The target is a Coenzyme Q-binding protein COQ10 START domain-containing protein from Gammaproteobacteria.

Target sequence: MSAVREIRKSVVVAHRAEEMFSLVNDVESYPQFLPWCASARVLQQDDSVMLASLDMAMAGLHKRVTTRNLLEPHRRVELRLVEGPFSRFHAVWTFDDLGEAAARPQTRVGFHIAYALAGRLLGMALGPVLGVVADGLVDSFCRRADALHGRR

Starting minibinder sequence: SLEELVRELQDAFAERDPDRFERVYRRVYAFLKAHADTPENEDLAFLLAFAVPQGIAYLRERAAQ

Computed backbone of the complex, before any changes:
Amino acid sequence: MSAVREIRKSVVVAHRAEEMFSLVNDVESYPQFLPWCASARVLQQDDSVMLASLDMAMAGLHKRVTTRNLLEPHRRVELRLVEGPFSRFHAVWTFDDLGEAAARPQTRVGFHIAYALAGRLLGMALGPVLGVVADGLVDSFCRRADALHGRR
Amino acid sequence: SLEELVRELQDAFAERDPDRFERVYRRVYAFLKAHADTPENEDLAFLLAFAVPQGIAYLRERAAQ
């Protein structure tokens, strides 16, 4: 049995909070820039909730990850696991508008995951590696924002 | 044993040894695939395959600096 583990990442980007929120919320674009994401579908959505399903593919293995996403427009996306390879999983994206610096928008993008894996030993061993994965995920969204909106 | 392999995997990453990390990863993955008829082992094999190559790339980038 594995304890719940947490990963917290934060970065300041020269993009608007709306732009970063919209990018994270545009789950059907994920296959274009996340190599592990083979496909993505929005199954249901209204202004405050999205049910999203991703087909993750690595090394000939496929896993469907389904989340119920609670939306606070331009500020927050909270992901609750419905289906996936974790025994527990909860994640939150935050987008804090910091105003402008040198006429460029500034946003603090936060990413917090609480998760548990089956098996205590692998949970312990993968923790630091999953921290690197989380950094890479945040970086992928930042690079995508630069590609879509220009590096500022 | 799996326990020993997993600890070696953890050690290789902590020591920033990407070649050892990759070699041990392949052994852990092979063990989990050999027992993939349990949902737990299948999920863990996927998470290894998802996470470890990113960890290898991270370690190799650091070694090149």
């Amino acid at each position: 049995m594995s304890a719940v583990r947490e990963i917290r990442k934060s970065v300041v980007v020269a993009h608007r909070a709306e732009e970063m929120f919209s990018l994270v919320n545009d789950v059907e674009s994920y296959p274009q820039f996340l190599p592990w994401c083979a496909s993505a579908r929005v199954l249901q959505q209204d202004d405050s909730v999205m049910l999203a399903s991703l087909d993750m593919a690595m090394a000939g293995l496929h896993k469907r990850v389904t989340t119920r996403n609670l939306l606070e427009p331009h500020r927050r996306v909270e992901l609750r696991l419905v289906e996936g390879p974790f025994s527990r999983f909860h994640a939150v994206w935050t987008f804090d508008d910091l105003g402008e610096a040198a006429a460029r928008p500034q946003t603090r993008v936060g990413f917090h995951i609480a998760y548990a894996l089956a098996g205590r030993l692998l949970g312990m061993a993968l923790g630091p590696v999953l921290g690197v994965v989380a950094d890479g995920l945040v970086d992928s969204f930042c690079r995508r924002a630069d590609a879509l909106h220009g590096r500022r | 044993s799996l326990e020993e392999l997993v600890r070696e995997l953890q050690d290789a990453f902590a020591e920033r040894d990407p070649d050892r990390f990759e070699r041990v990863y392949r052994r852990v993955y092979a063990f989990l695939k050999a027992h993939a008829d349990t949902p737990e082992n299948e999920d863990l094999a996927f998470l290894l395959a998802f996470a470890v190559p990113q960890g290898i790339a991270y370690l190799r980038e650091r070694a090149a600096q």

All structures and binding changes here are computational predictions rather than measurements.

Q: What does A51D, in helix 3, do to the starting design?

A: Computed binding goes down sharply. The binder's Ala51 lightly brushes the target's Val129, Leu130 and Val133, whereas the mutant cannot be placed reliably on the target. Burying a charge among these nonpolar side chains is probably costly. The starting design remains the baseline.

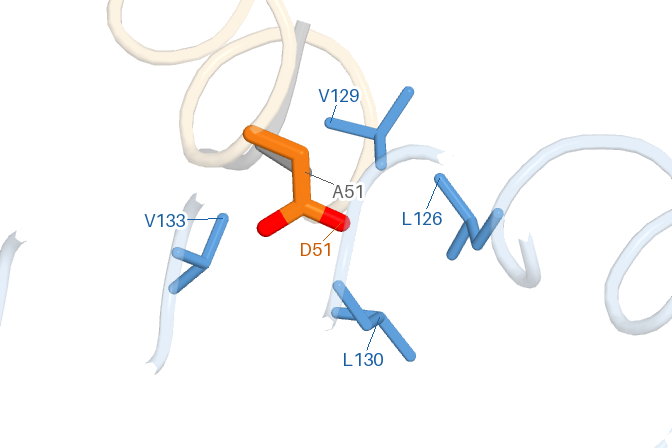
A51D beside the target's Val129, Leu130 and Val133, with the old side chain gray, the new one orange and target residues blue. Only one of the repeated predictions is pictured each time, with dashes for its possible hydrogen bonds; the text counts only contacts that most of the models share.

Q: What about D43L+L47V, both in helix 3?

A: The pair is predicted to impair binding severely. Leu43 keeps Asp43's contact with the target's Pro85 and adds Leu122, but cannot form its salt bridge to Lys63. Shortening binder residue 47 trades the target's Pro85 and Phe86 for Leu122 and Leu126. Either loss could matter, and neither change is kept.

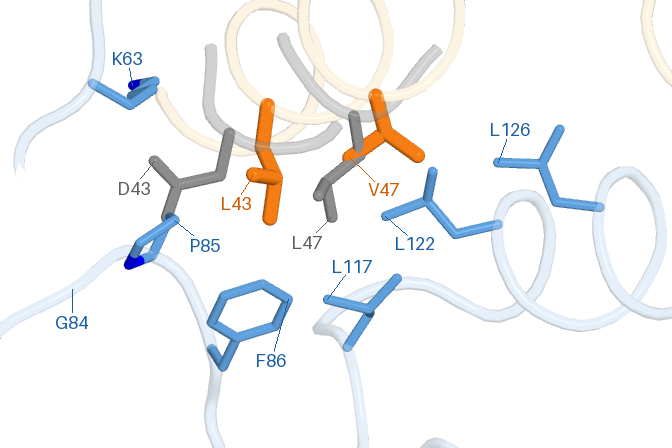
D43L+L47V with the target's Lys63, Pro85, Phe86, Leu122 and Leu126.

Q: How does Q10R+E42Q fare?

A: Computed binding goes down, so the baseline stands. In helix 1, residue 10 moves from the target's Ala125 to Met124. In helix 3, neutral Gln42 only grazes the target's Lys63, where Glu42 made a salt bridge. This mutant cannot separate the two effects.

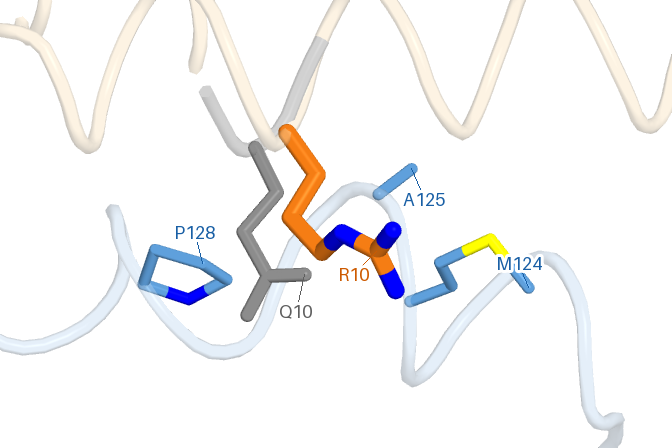
Q10R near the target's Met124, Ala125 and Pro128.

Q: What happens with A51W?

A: A large drop in computed binding rules it out. Tryptophan reaches much farther than alanine, meeting the target's Phe86, Leu117, Leu126, Leu130 and Val133. However, the binder's Glu42, Phe46 and Phe50 lose contact with the target's Lys63, Ala57 and Val133, respectively, suggesting that the bulky ring disturbs how helix 3 sits.

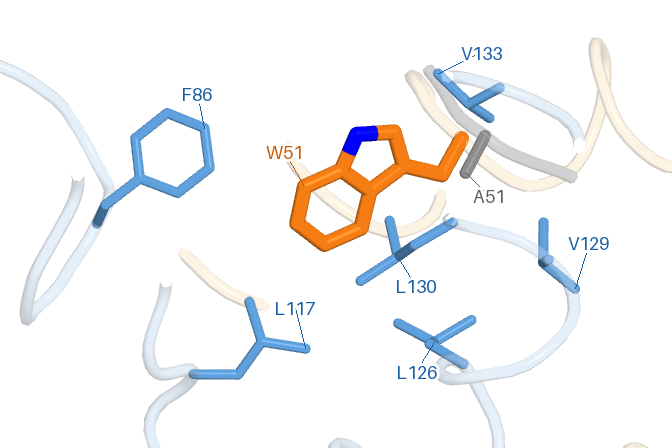
A51W among the target's Phe86, Leu117, Leu126, Leu130 and Val133.

Q: And A51Y?

A: This is also predicted to impair binding greatly, and is dropped. Tyrosine replaces alanine's light touch with firmer contacts to the target's Leu126, Leu130 and Val133. Those gains do not explain the result, though the site may have little room for a ring or tolerance for a buried hydroxyl.

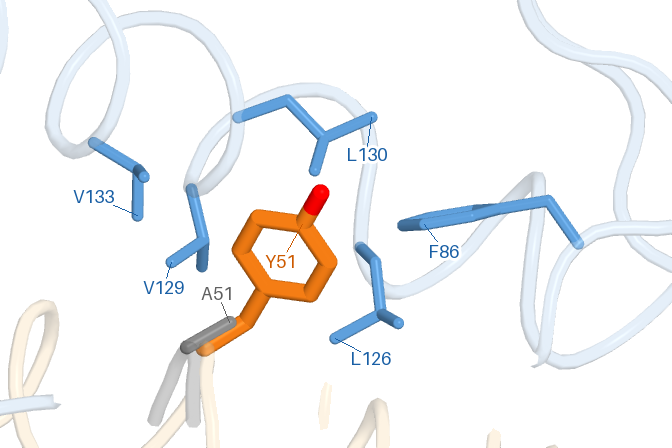
A51Y facing the target's Leu126, Leu130 and Val133.

Q: What does D43Y do on its own?

A: Computed binding goes far down. Tyrosine lies against the target's Pro85 and Phe86, but the salt bridge to Lys63 disappears, and the binder's Leu47 loses Pro85. Both replacements of Asp43 remove that charge pair, which suggests it is worth more than added nonpolar contact. Asp43 stays.

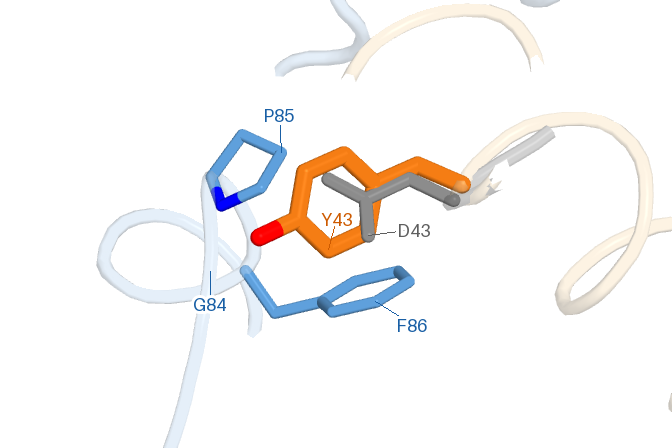
D43Y by the target's Gly84, Pro85 and Phe86, with the old binder overlaid on the new pose.

Q: What comes of E42R+L47V+Q54Y, all along helix 3?

A: Together they are predicted to impair binding heavily. Tyr54 retains glutamine's contact with the target's Val133, reaches Gly136 and hydrogen-bonds to Trp36. But Arg42 gives up the salt bridge to the target's Lys63, and Val47 makes only glancing contacts where leucine rested on Pro85 and Phe86. Any benefit from the tyrosine is hidden, and all three are discarded.

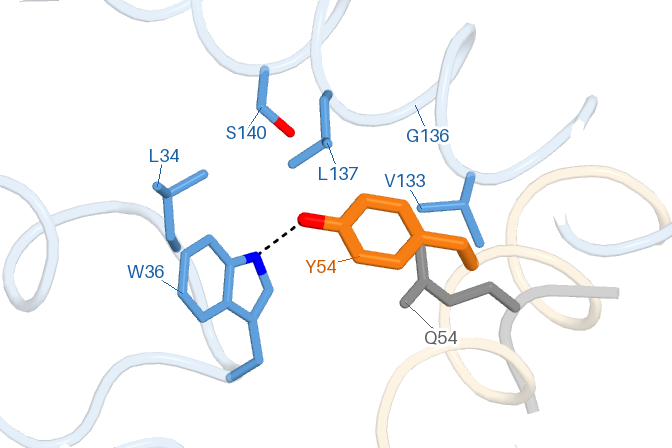
Q54Y with the target's Trp36, Val133 and Gly136.

Q: How about L32V+E42R+A49E?

A: Computed binding falls steeply, leaving the baseline as it was. Residue 32, in helix 2, loses a faint contact with the target's Leu122, and Arg42 again cannot pair with Lys63. In helix 3, Ala49 skimmed the target's Met58 and Ala59, while Glu49 presses against Leu61. An acid beside leucine may be unfavorable, but its share is not isolated.

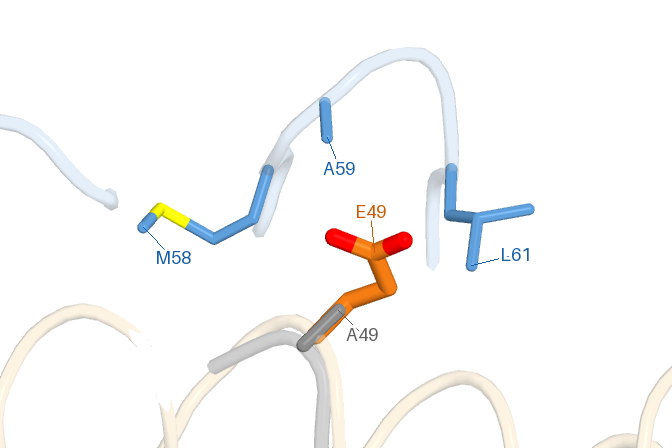
A49E beside the target's Met58, Ala59 and Leu61.

Q: What is the effect of A45L+V52A, in helix 3?

A: Computed binding goes up, and this mutant becomes the baseline. Leu45 settles against the target's Leu61, which alanine hardly reached, while the smaller Ala52 still brushes Val129 but leaves Leu126. Covering Leu61 is a plausible source of the gain, though either change could contribute. Some contacts vanish, including the binder's Glu42 salt bridge, so that bridge appears dispensable.

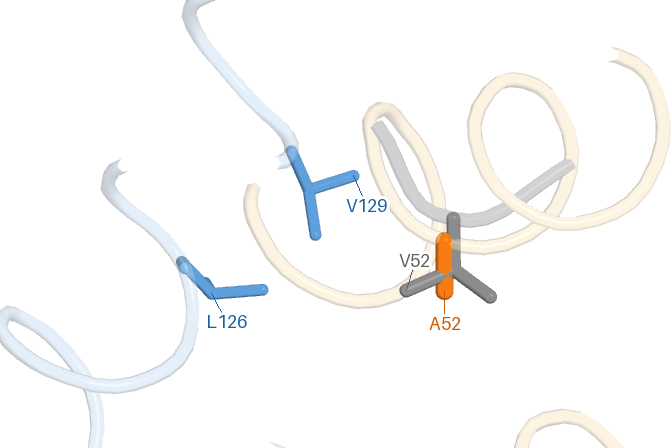
V52A near the target's Leu126 and Val129.

Q: Where does F13P+F46L+A51S lead?

A: It is predicted to impair binding badly and is set aside. Pro13 loses phenylalanine's contacts with the target's Pro128 and Val129, and may distort helix 1. Leu46 gives up the target's Met56, Leu61 and His62 for Pro85 and Phe86, while residue 51, now polar, moves from Leu130 to Val133. The whole binder shifts and its Asp43 salt bridge breaks, so no single change can be blamed.

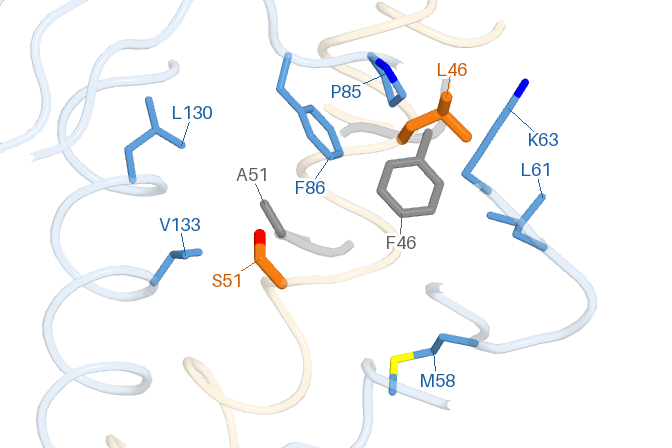
F46L+A51S with the target's Leu61, Lys63, Pro85, Phe86, Leu130 and Val133.

Q: What does L47M do?

A: It is predicted to improve binding and joins the baseline. Methionine keeps leucine's contacts with the target's Pro85, Phe86 and Leu117 and extends to Leu130. Its longer, flexible chain probably fills this nonpolar hollow more fully, consistent with the poor showing of both mutants carrying the shorter valine.

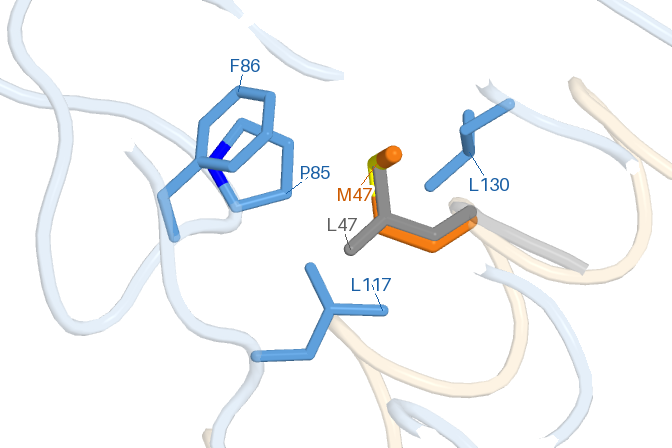
L47M among the target's Pro85, Phe86, Leu117 and Leu130.

Q: How does L2Y+V24A+Y29F compare?

A: Computed binding rises, and all three changes are carried forward. In helix 1, Tyr2 rests on the target's Leu121, whereas leucine had no lasting partner. In helix 2, Phe29 sits more closely on the target's Leu61 than tyrosine did, and residue 24 makes no steady target contact in either form. The added nonpolar coverage may explain the gain.

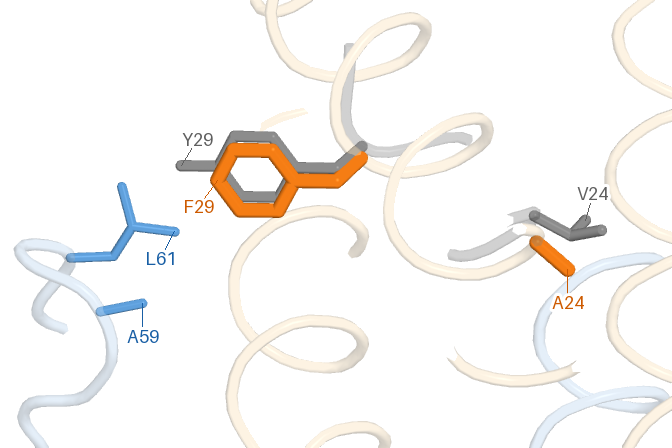
Y29F+V24A, shown with the target's Ala59 and Leu61.

Q: What follows from Q10S, in helix 1?

A: Computed binding stays about the same. Serine touches the target's Ala125 as glutamine does, so the longer side chain seems unnecessary for this contact. The baseline keeps Gln10.

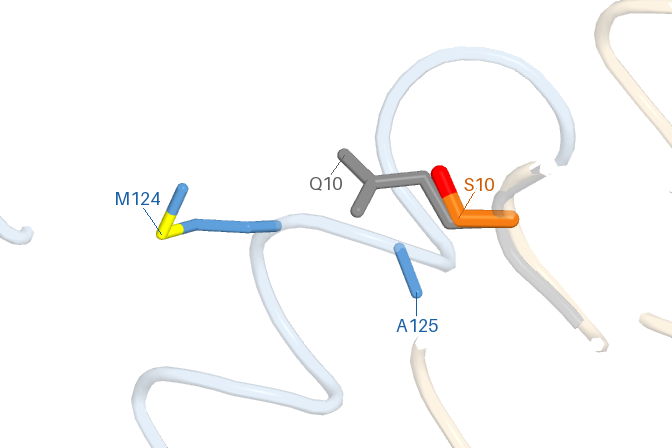
Q10S next to the target's Met124 and Ala125.

Q: What about Y58W, late in helix 3?

A: Predicted binding hardly moves, and Tyr58 is retained. Either ring leans on the target's Val132, and the larger one finds no additional partner.

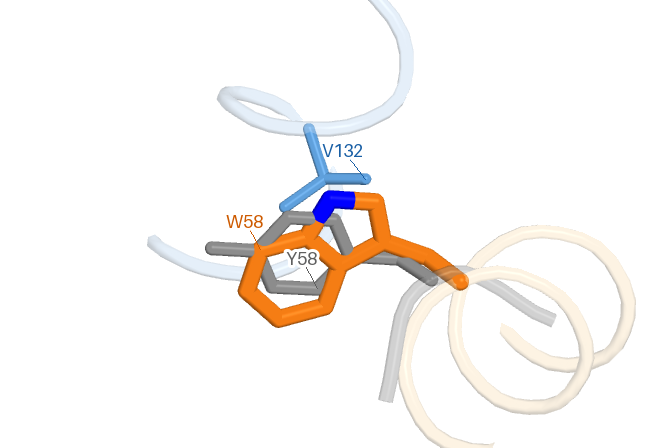
Y58W beside the target's Val132.

Q: What happens when F29Y restores the original tyrosine?

A: Computed binding is essentially level, so Phe29 stays. Tyrosine only grazes the target's Ala59 and Leu61, yet losing the closer Leu61 contact makes little difference. The earlier gain therefore probably owes more to L2Y, V24A or both than to Y29F.

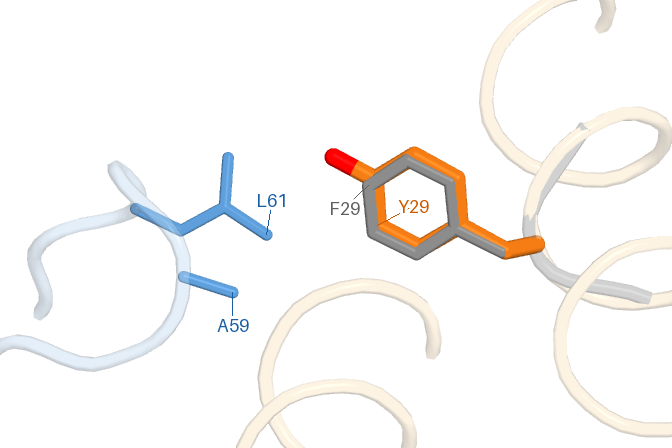
F29Y near the target's Ala59 and Leu61.

Q: How does L45F+A51I turn out?

A: Computed binding goes down, and the pair is not adopted. Phe45 meets the target's Leu61 as leucine did, while Ile51 adds Leu126 and Val129 to alanine's Leu130 contact. Meanwhile, the binder's Phe29, Met47 and Phe50 lose the target's Leu61, Leu130 and Val133, respectively. One or both larger side chains may be crowding their neighbors.

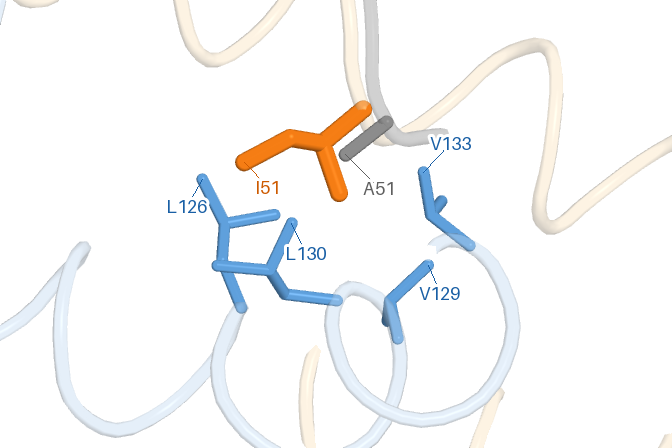
A51I with the target's Leu126, Val129, Leu130 and Val133.

The best design overall carries L2Y+V24A+Y29F+A45L+L47M+V52A. It is predicted to bind far better than the start, with a confidently modelled interface.

Final sequence: SYEELVRELQDAFAERDPDRFERAYRRVFAFLKAHADTPENEDLLFMLAFAAPQGIAYLRERAAQ

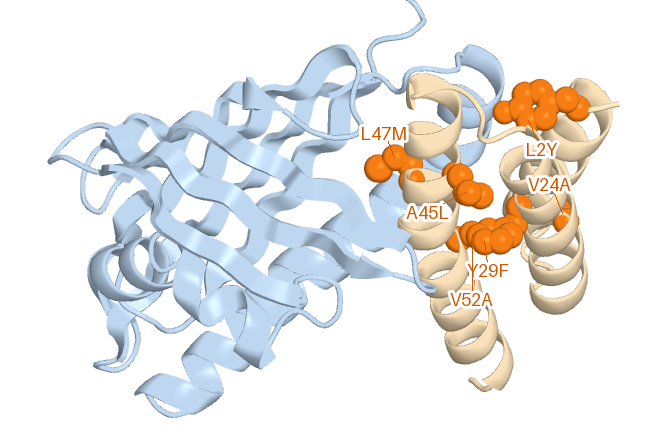
The final complex, with the target pale blue, the binder pale orange and side chains that differ from the start as orange spheres.

The predictions favor a largely nonpolar binding face centered on helix 3. The binder's Phe46 covers the target's strands around Met56 and Leu61, and its Phe50 meets Trp36, Met56 and Val133. Long, flexible Met47 suits the hollow between the target's Phe86 and Leu130, while Leu45 against the target's Leu61 is favored together with a small Ala52. From helix 1, Tyr2, Val6 and Phe13 cover the target's Leu121, Leu122, Pro128 and Val129. The charge pair to preserve joins the binder's Asp43 to the target's Lys63.

Binder positions 10, 29 and 58 are more forgiving, accepting serine, tyrosine and tryptophan, respectively. The predictions argue against removing the acid at 43 and against charge or bulk at 51, where alanine does best. Less certainly, since those changes came in combinations, they also disfavor shortening residue 47 or giving up the rings at 13 and 46.